# Designing an antibody Fv against an ArsR-family regulator

The target was an ArsR-family transcriptional regulator from Nitratireductor, or possibly one domain of it.

Target sequence: MNEADIFKALADPTRRQMLERLSGGERNATELREGLAMSQPAVSQHIAVLRGAGLIEEEKSGRQMRYRIRADGMAPVVDWLTRYRGFWPERVERLKTLLREMDQ

Starting Fv: VH: EVQLQQSGAELVRPGSSVKISCKGSGYYFLVLAVNWVKQRPGQGLEWIGQISLLFGTTNYNGKFKGKATLTADKSSSTAYMQLSSLTSEDSAVYFCASPLHDEGKLEDFWGQGTSVTVSS VL: DIVLTQSPASLTVSLGQRATISCRASESVDDDDDSSLHWYQQKPGQPPKLLIYRASKLASGIPARFSGSGSRTDFTLTINPVEADDVATYYCQQDTVTSTTFGGGTKLEIK

Here is the predicted structure of the unmutated complex.
Amino acid sequence: MNEADIFKALADPTRRQMLERLSGGERNATELREGLAMSQPAVSQHIAVLRGAGLIEEEKSGRQMRYRIRADGMAPVVDWLTRYRGFWPERVERLKTLLREMDQ
Amino acid sequence: EVQLQQSGAELVRPGSSVKISCKGSGYYFLVLAVNWVKQRPGQGLEWIGQISLLFGTTNYNGKFKGKATLTADKSSSTAYMQLSSLTSEDSAVYFCASPLHDEGKLEDFWGQGTSVTVSS
Amino acid sequence: DIVLTQSPASLTVSLGQRATISCRASESVDDDDDSSLHWYQQKPGQPPKLLIYRASKLASGIPARFSGSGSRTDFTLTINPVEADDVATYYCQQDTVTSTTFGGGTKLEIK
Repeated sequence: MNEADIFKALADPTRRQMLERLSGGERNATELREGLAMSQPAVSQHIAVLRGAGLIEEEKSGRQMRYRIRADGMAPVVDWLTRYRGFWPERVERLKTLLREMDQ
Repeated sequence: EVQLQQSGAELVRPGSSVKISCKGSGYYFLVLAVNWVKQRPGQGLEWIGQISLLFGTTNYNGKFKGKATLTADKSSSTAYMQLSSLTSEDSAVYFCASPLHDEGKLEDFWGQGTSVTVSS
Repeated sequence: DIVLTQSPASLTVSLGQRATISCRASESVDDDDDSSLHWYQQKPGQPPKLLIYRASKLASGIPARFSGSGSRTDFTLTINPVEADDVATYYCQQDTVTSTTFGGGTKLEIK
């Protein structure tokens, strides 16, 4: 997976919110959609983008698909952040701001 | 092998604060939530809350809002929990935990626990 | 919050026999048969150790004599056969999007 595909997937605020939820644990699609003002097809599209970028993986559980973060898939994000650790607090805040602005 | 390393035992006075740490390694620790769990002597387990280091988001058990504050330092891969306004009820062992999927199976990594004793 | 009630509080079993521990949730922890119910083992002086996740899936490195079953509000941990190393306290745990709660624990002893 290349860095460009990963950062394109992260540009969308809904996909970042989905990743935040998954950082708290595995979720099925119902749990992942909860509180999001969007249709099921839209949720499925976002899931497909995250999976295609290698950021999440899926596993069947009962009649549901469960999703979780692929820790290996997040490695380029972590690596990118560590390249700037000389000014970590400021650079991390600027990155957070930039990611939010990319939502626009 | 990746293990969560917690700071050492604390003996503290009522009314004070204490801050304990949980250090991990690897990218899973940064992107997956770190959970904090309380266990009083001879008692069961209570979930305090969780923090995602990468996203900075927290989720608290309402019982611990105002008691516990979860923070993190991404650059050192360390999660922190501060307990404020300590009373004897806060004397406990505190654990941090982080999940990992390894070869398709779930495994939780737990710290060794940090004993906090609040003594007058 | 979802209250988890374990029974019995204490259990004494002979080596080689079956131990059965029950966990009941105050409301369903399922979504279309996807159970958010887990089992932990804790020995004195040690952190908890995950045994079973999502009601019935065996955690990494856990021997097959541990098994879990159940759905919705009623769950069971089975240890068969019981070995000396199984002396511990066992906890069920649920995690939903908003909260995590533990059962009160079941202490297993060998007679």

The site spanned a helical surface, including L19, I69, M74 and V78, and a polar region around E26, R27, N28 and R66. Numbering runs sequentially along each chain; binder residues are marked heavy or light, and all others are the target's. All structures and binding effects here were computed, not measured.

## Step 1

After heavy Q50→N and light D33→Q/D34→E/K57→R, predicted affinity fell below that of the starting baseline. Light D33, D34 and K57 had formed salt bridges with target R63, R66 and E59, respectively, while heavy Q50 only grazed G24. Disturbing those pairs may have been costly, but the variant gave no reliable pose to check.

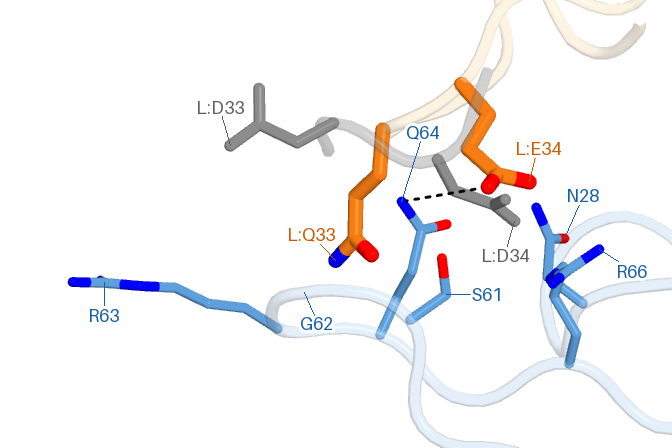
Light D33→Q/D34→E near target N28, S61, R63 and R66, with old side chains gray, new ones orange and target residues blue. Throughout, dashed lines are the polar contacts of just the one model drawn; the description keeps to bonds found in a majority of the models.

## Step 2

Light D31→Y improved predicted binding and became the baseline. The aspartate in CDR-L1 had hydrogen-bonded to target N28. Tyrosine made a backbone hydrogen bond there and also packed against T30, E31 and E34. Replacing a negative charge with a broad ring probably suited this acidic patch.

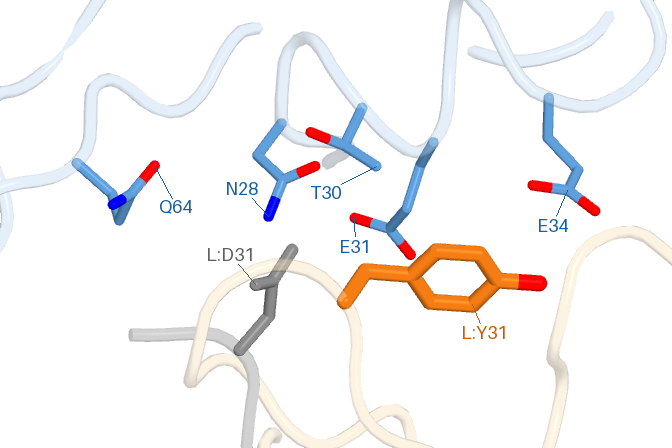
Light D31→Y beside target N28, T30, E31 and E34.

## Step 3

The predicted effect of heavy F55→N and light S36→R/Y53→H was detrimental. Heavy F55 had rested against target R16, L19 and E20, whereas asparagine only brushed E20. Light R36 turned a hydrogen bond with E31 into a salt bridge but sat near the positive R27. Light position 53 stayed marginal. Lost packing and charge repulsion were both plausible causes.

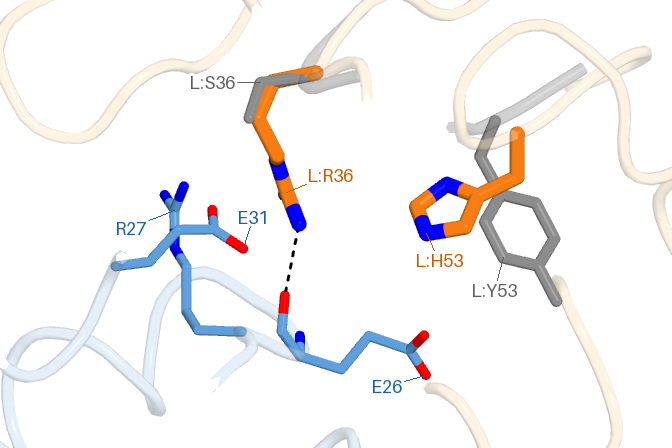
Light S36→R/Y53→H near target E26, R27 and E31.

## Step 4

With light R54→W swapped in, the Fv was predicted to bind about like the baseline, which was retained. Arginine had formed a salt bridge with target E31 while lying close to the like-charged R27 and R66. Tryptophan packed against all three and still hydrogen-bonded to E26. Relieved repulsion may have offset the lost bridge.

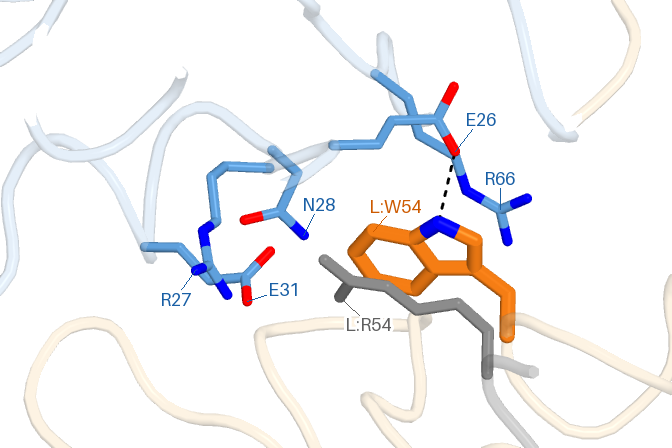
Light R54→W among target E26, R27, E31 and R66.

## Step 5

After light D95→S, predicted affinity stayed level and the mutation was not kept. A backbone hydrogen bond to target R27 faded to a glancing contact, while nearby light V97 gained packing on R21 and R27. The aspartate appeared dispensable.

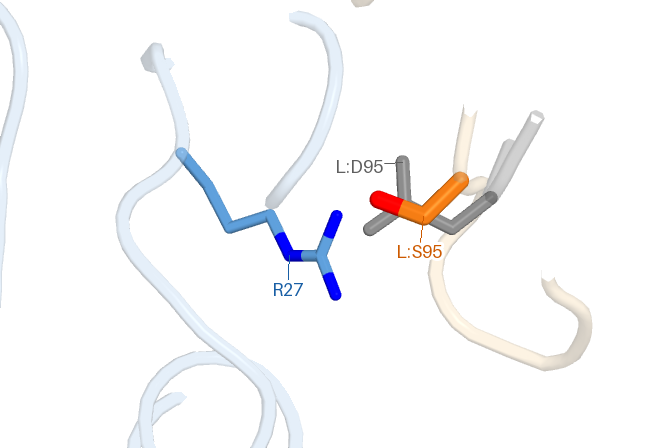
Light D95→S beside target R27.

## Step 6

Heavy L32→K/K105→S and light D33→G/T96→S improved modelled binding and were carried forward together. Heavy position 32 skimmed target S23 before and after, light S96 just reached R27, and the other two had no stable contact. Elsewhere, heavy V31 gained packing on I69, and light V97 on R21 and R27. The benefit may have been indirect and could not be assigned to one mutation.

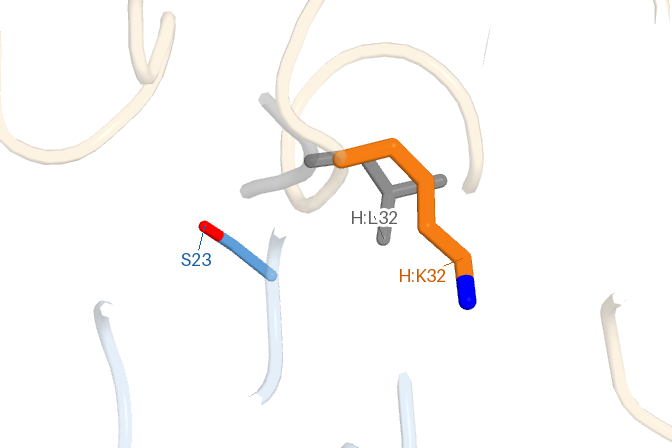
Heavy L32→K beside target S23.

## Step 7

The predicted effect of heavy F55→L/G56→R/H101→E and light D95→Y was strongly detrimental. No dependable pose emerged. Heavy F55 had packed on target L19 and E20, heavy H101 had touched E26, and light D95 now had a salt bridge with R27 to lose. Placing glutamate near E26 may have added repulsion, while heavy G56 had offered no steady contact.

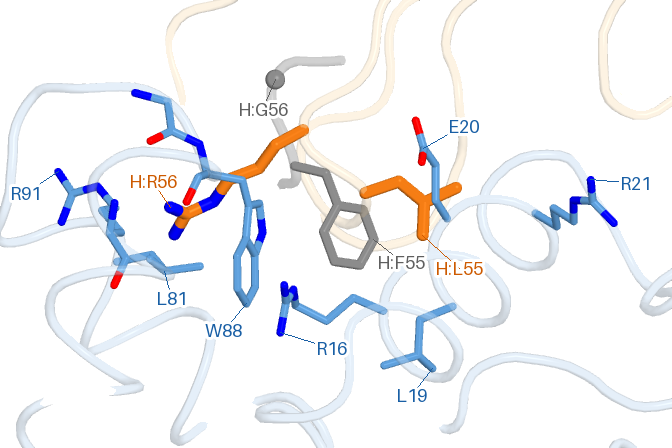
Heavy F55→L/G56→R laid onto the earlier pose, near target R16, L19 and E20.

## Step 8

Swapping in heavy L54→I left predicted binding about the same, so leucine stayed. It had only grazed target M74, V78 and L81. Isoleucine packed against V77, V78 and L81, but heavy L30 lost its contact with V78, suggesting that hydrophobic packing had merely been redistributed.

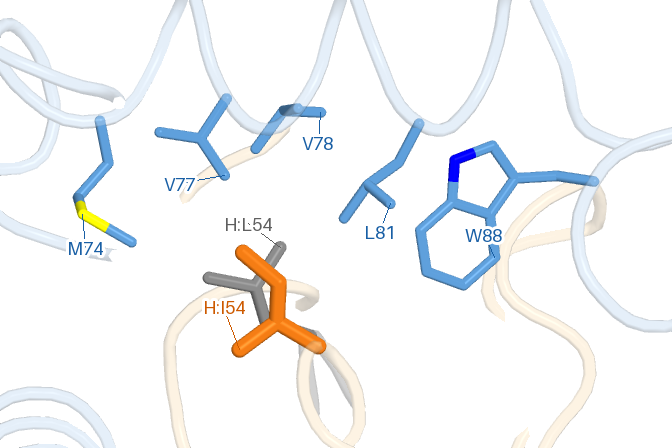
Heavy L54→I against target M74, V77, V78 and L81.

## Step 9

After heavy L30→F/L54→G/F55→L/T57→V, predicted affinity dropped sharply, and the Fv could not be placed with confidence. Heavy L30 had packed on target V78, and heavy T57 had hydrogen-bonded to E20, which valine's side chain cannot do. Shrinking heavy L54 and F55 probably also stripped CDR-H2 of useful hydrophobic surface.

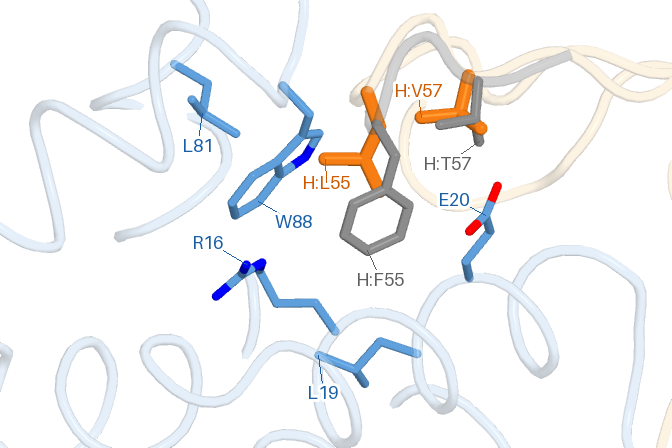
Heavy F55→L/T57→V laid onto the earlier pose, near target R16, L19 and E20.

## Step 10

Heavy L54→A/F55→L and light D32→M made modelled binding much worse. Light D32 had packed on target T30 and made a backbone hydrogen bond to Q64, a polar setting that methionine might suit poorly. The same two CDR-H2 side chains shrank again. With no trustworthy pose, the cause remained open.

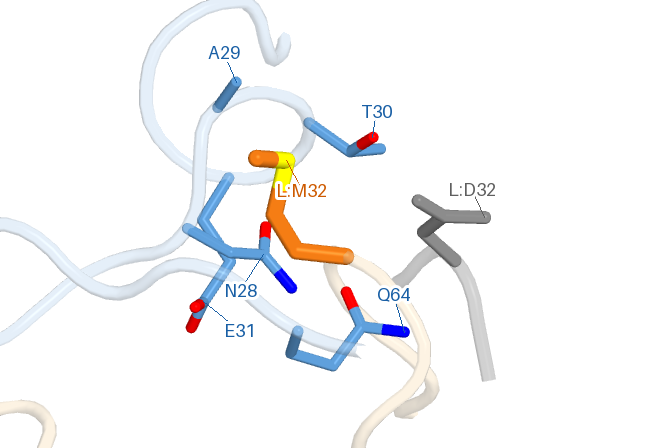
Light D32→M laid onto the earlier pose, near target N28, T30 and Q64.

## Step 11

The effect of heavy L30→F/F55→L and light R54→H was a large predicted loss. The pose shifted. Heavy F30 lacked leucine's contact with target V78, and heavy L55 kept E20 but lost L19. Light H54 packed on E26 and R66 without the E31 salt bridge. Since step 4 had tolerated losing that bridge, the heavy mutations seemed likelier causes.

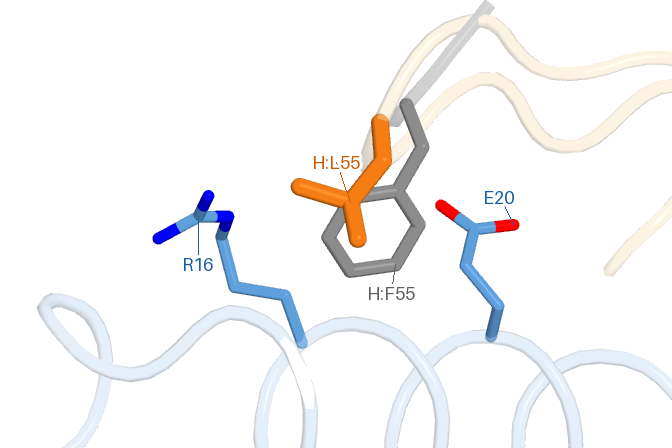
Heavy F55→L near target R16 and E20, with the old binder laid onto the new pose.

## Step 12

With heavy F55→L/E103→P and light V97→L, the Fv became a far weaker predicted binder. Heavy L55 touched target R16 and E20 but again missed L19, although heavy L54 picked it up. Proline lost faint contacts with E26 and R68 and may have constrained CDR-H3. Light L97 kept valine's partners, R21, R27 and E34. These modest changes did not explain the size of the loss.

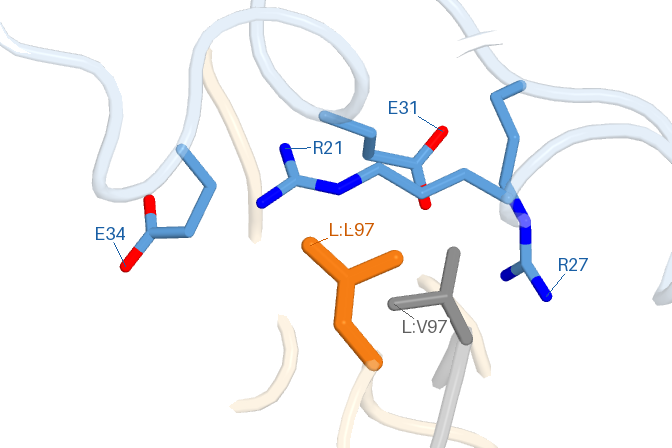
Light V97→L among target R21, R27 and E34.

## Step 13

After heavy L54→W/F55→M and light V97→M, predicted affinity fell far below the baseline, with no credible pose. Tryptophan may have crowded the surface around target V78 and L81. Flexible methionines may have been poor substitutes for the ring on L19 and the compact valine against R21 and R27.

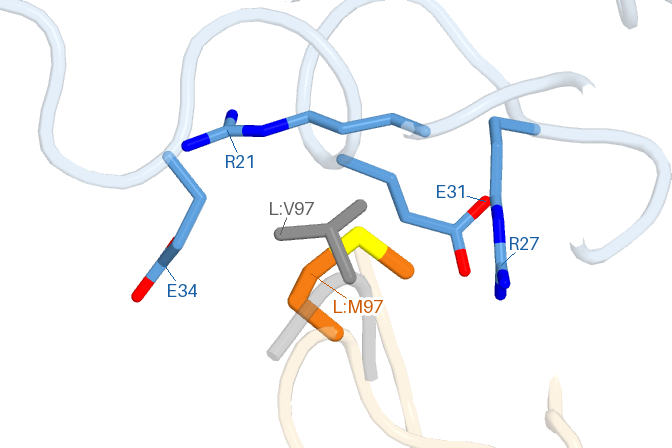
Light V97→M among target R21, R27 and E34.

## Step 14

Heavy V31→I and light A59→L/V97→L greatly worsened modelled binding. Heavy I31 kept target I69, A71 and M74 and added V78. Light position 59 stayed off the interface, and light L97 held the same partners as valine. The contacts offered no explanation, though light V97→L had also featured in step 12.

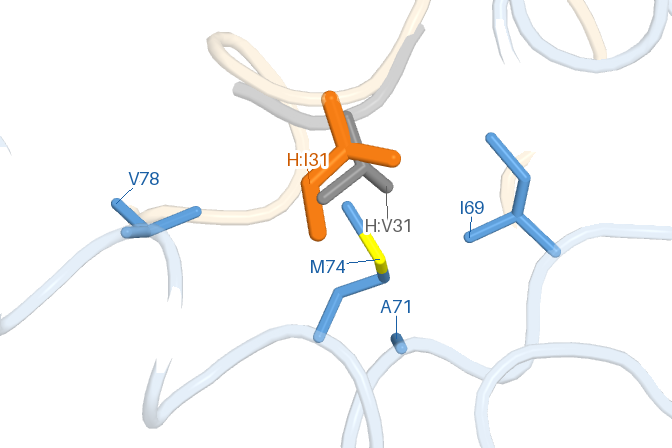
Heavy V31→I against target I69, A71, M74 and V78.

## Step 15

The predicted effect of heavy V31→I/L106→A and light D95→S was favorable, and this became the baseline. Heavy I31 covered target I69, A71 and M74, as valine had. Light S95 traded the R27 salt bridge for a backbone hydrogen bond. Heavy position 106 had no steady contact either way, but its CDR-H3 neighbors heavy P99 and D102 gained packing on G25 and R68. The loop may have settled better, although no mutation could be credited alone. The result also pointed to the light mutations as the likelier problem in step 14.

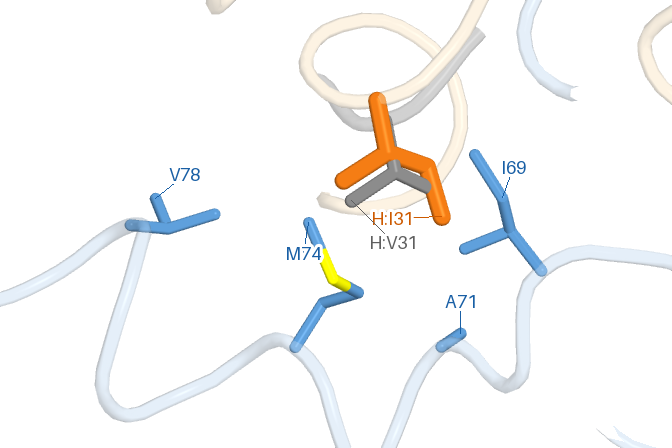
Heavy V31→I against target I69, A71, M74 and V78.

## Step 16

Swapping in light Y31→R gave about the same predicted binding, and tyrosine was retained. Arginine preserved the N28 backbone hydrogen bond and the packing on target T30, E31 and E34, turning a hydrogen bond with E34 into a salt bridge. Reach without negative charge seemed to matter more than aromaticity.

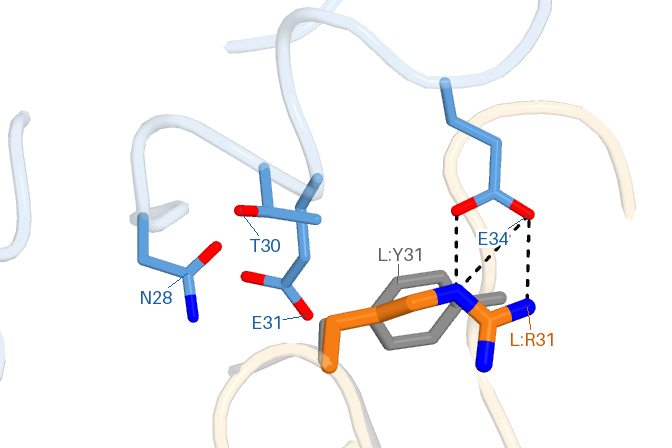
Light Y31→R beside target N28, T30, E31 and E34.

## Step 17

After heavy Y27→G, predicted affinity matched the baseline, which stood. Packing on target A75 and V78 vanished, and CDR-H2 contacts rearranged: heavy S52 gained E20 and S23, while heavy F55 lost L19. The ring appeared nonessential, and the L19 contact alone evidently did not account for the earlier losses.

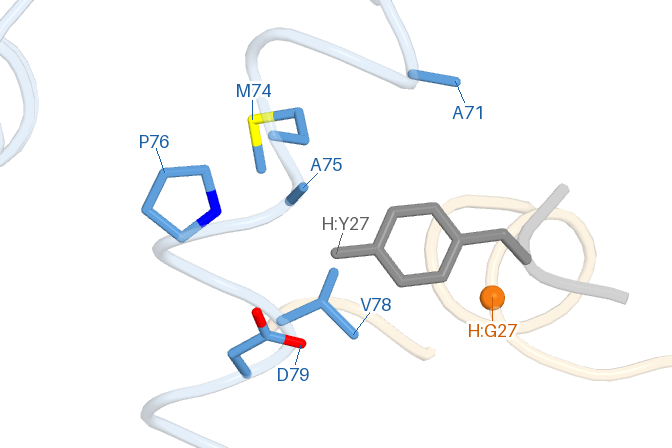
Heavy Y27→G near target A75 and V78.

## Step 18

Heavy Y28→L and light D32→N/Y53→E/V97→E made predicted binding much worse. Heavy L28 retained little of tyrosine's contact with target A71, light N32 kept T30 and its backbone bond to Q64, and light E53 lost a faint touch on R66. Light E97 formed salt bridges with R21 and R27 but gave up packing on R27 and E34. The new charge pairs apparently could not offset the combined losses.

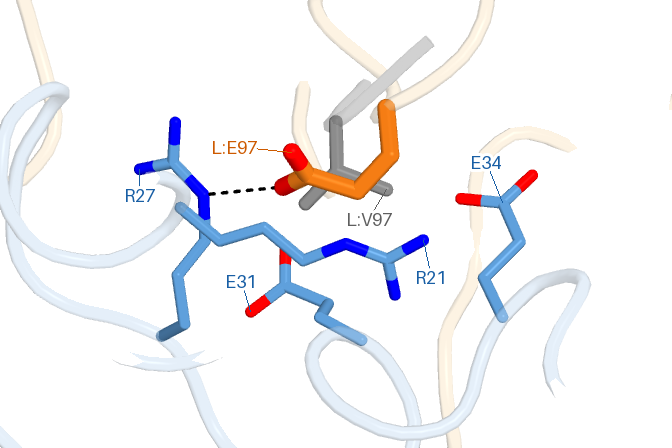
Light V97→E among target R21, R27 and E34.

## What the predictions favor

The best design came from step 15 and combined the mutations of steps 2, 6 and 15. It had a confidently modelled interface and was predicted to bind far better than the start.

Final Fv: VH: EVQLQQSGAELVRPGSSVKISCKGSGYYFLIKAVNWVKQRPGQGLEWIGQISLLFGTTNYNGKFKGKATLTADKSSSTAYMQLSSLTSEDSAVYFCASPLHDEGSAEDFWGQGTSVTVSS VL: DIVLTQSPASLTVSLGQRATISCRASESVDYDGDSSLHWYQQKPGQPPKLLIYRASKLASGIPARFSGSGSRTDFTLTINPVEADDVATYYCQQSSVTSTTFGGGTKLEIK

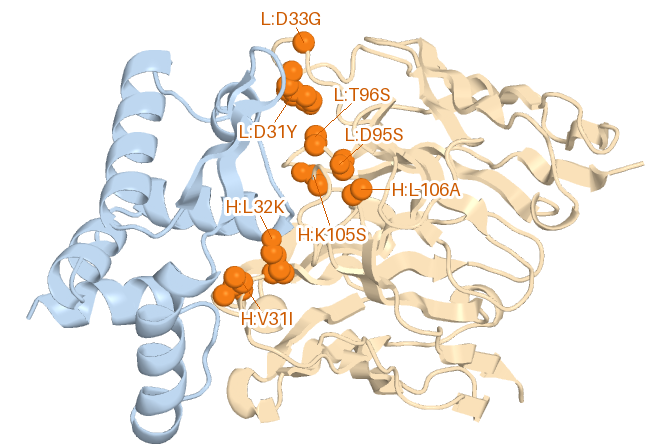
The final complex, with the target pale blue, the binder pale orange and side chains that differ from the start as orange spheres.

The predictions favored hydrophobic heavy-chain side chains on the helical surface: isoleucine at heavy 31 against target I69, A71 and M74, leucine or isoleucine at heavy 54 against V78 and L81, and phenylalanine at heavy 55 against L19 and E20. Backbone hydrogen bonds from heavy A33 to S23 and light S95 to R27 accompanied that packing.

On the polar side, they favored tyrosine or arginine over aspartate at light 31, facing target E31 and E34, and compact valine at light 97. Light D34 kept its salt bridge with R66, while light 54 accepted arginine or tryptophan.

The predictions argued most against replacing heavy F55 or light V97: every such variant lost ground, although neither position was changed alone. They also gave little reason to chase extra salt bridges at the expense of packing.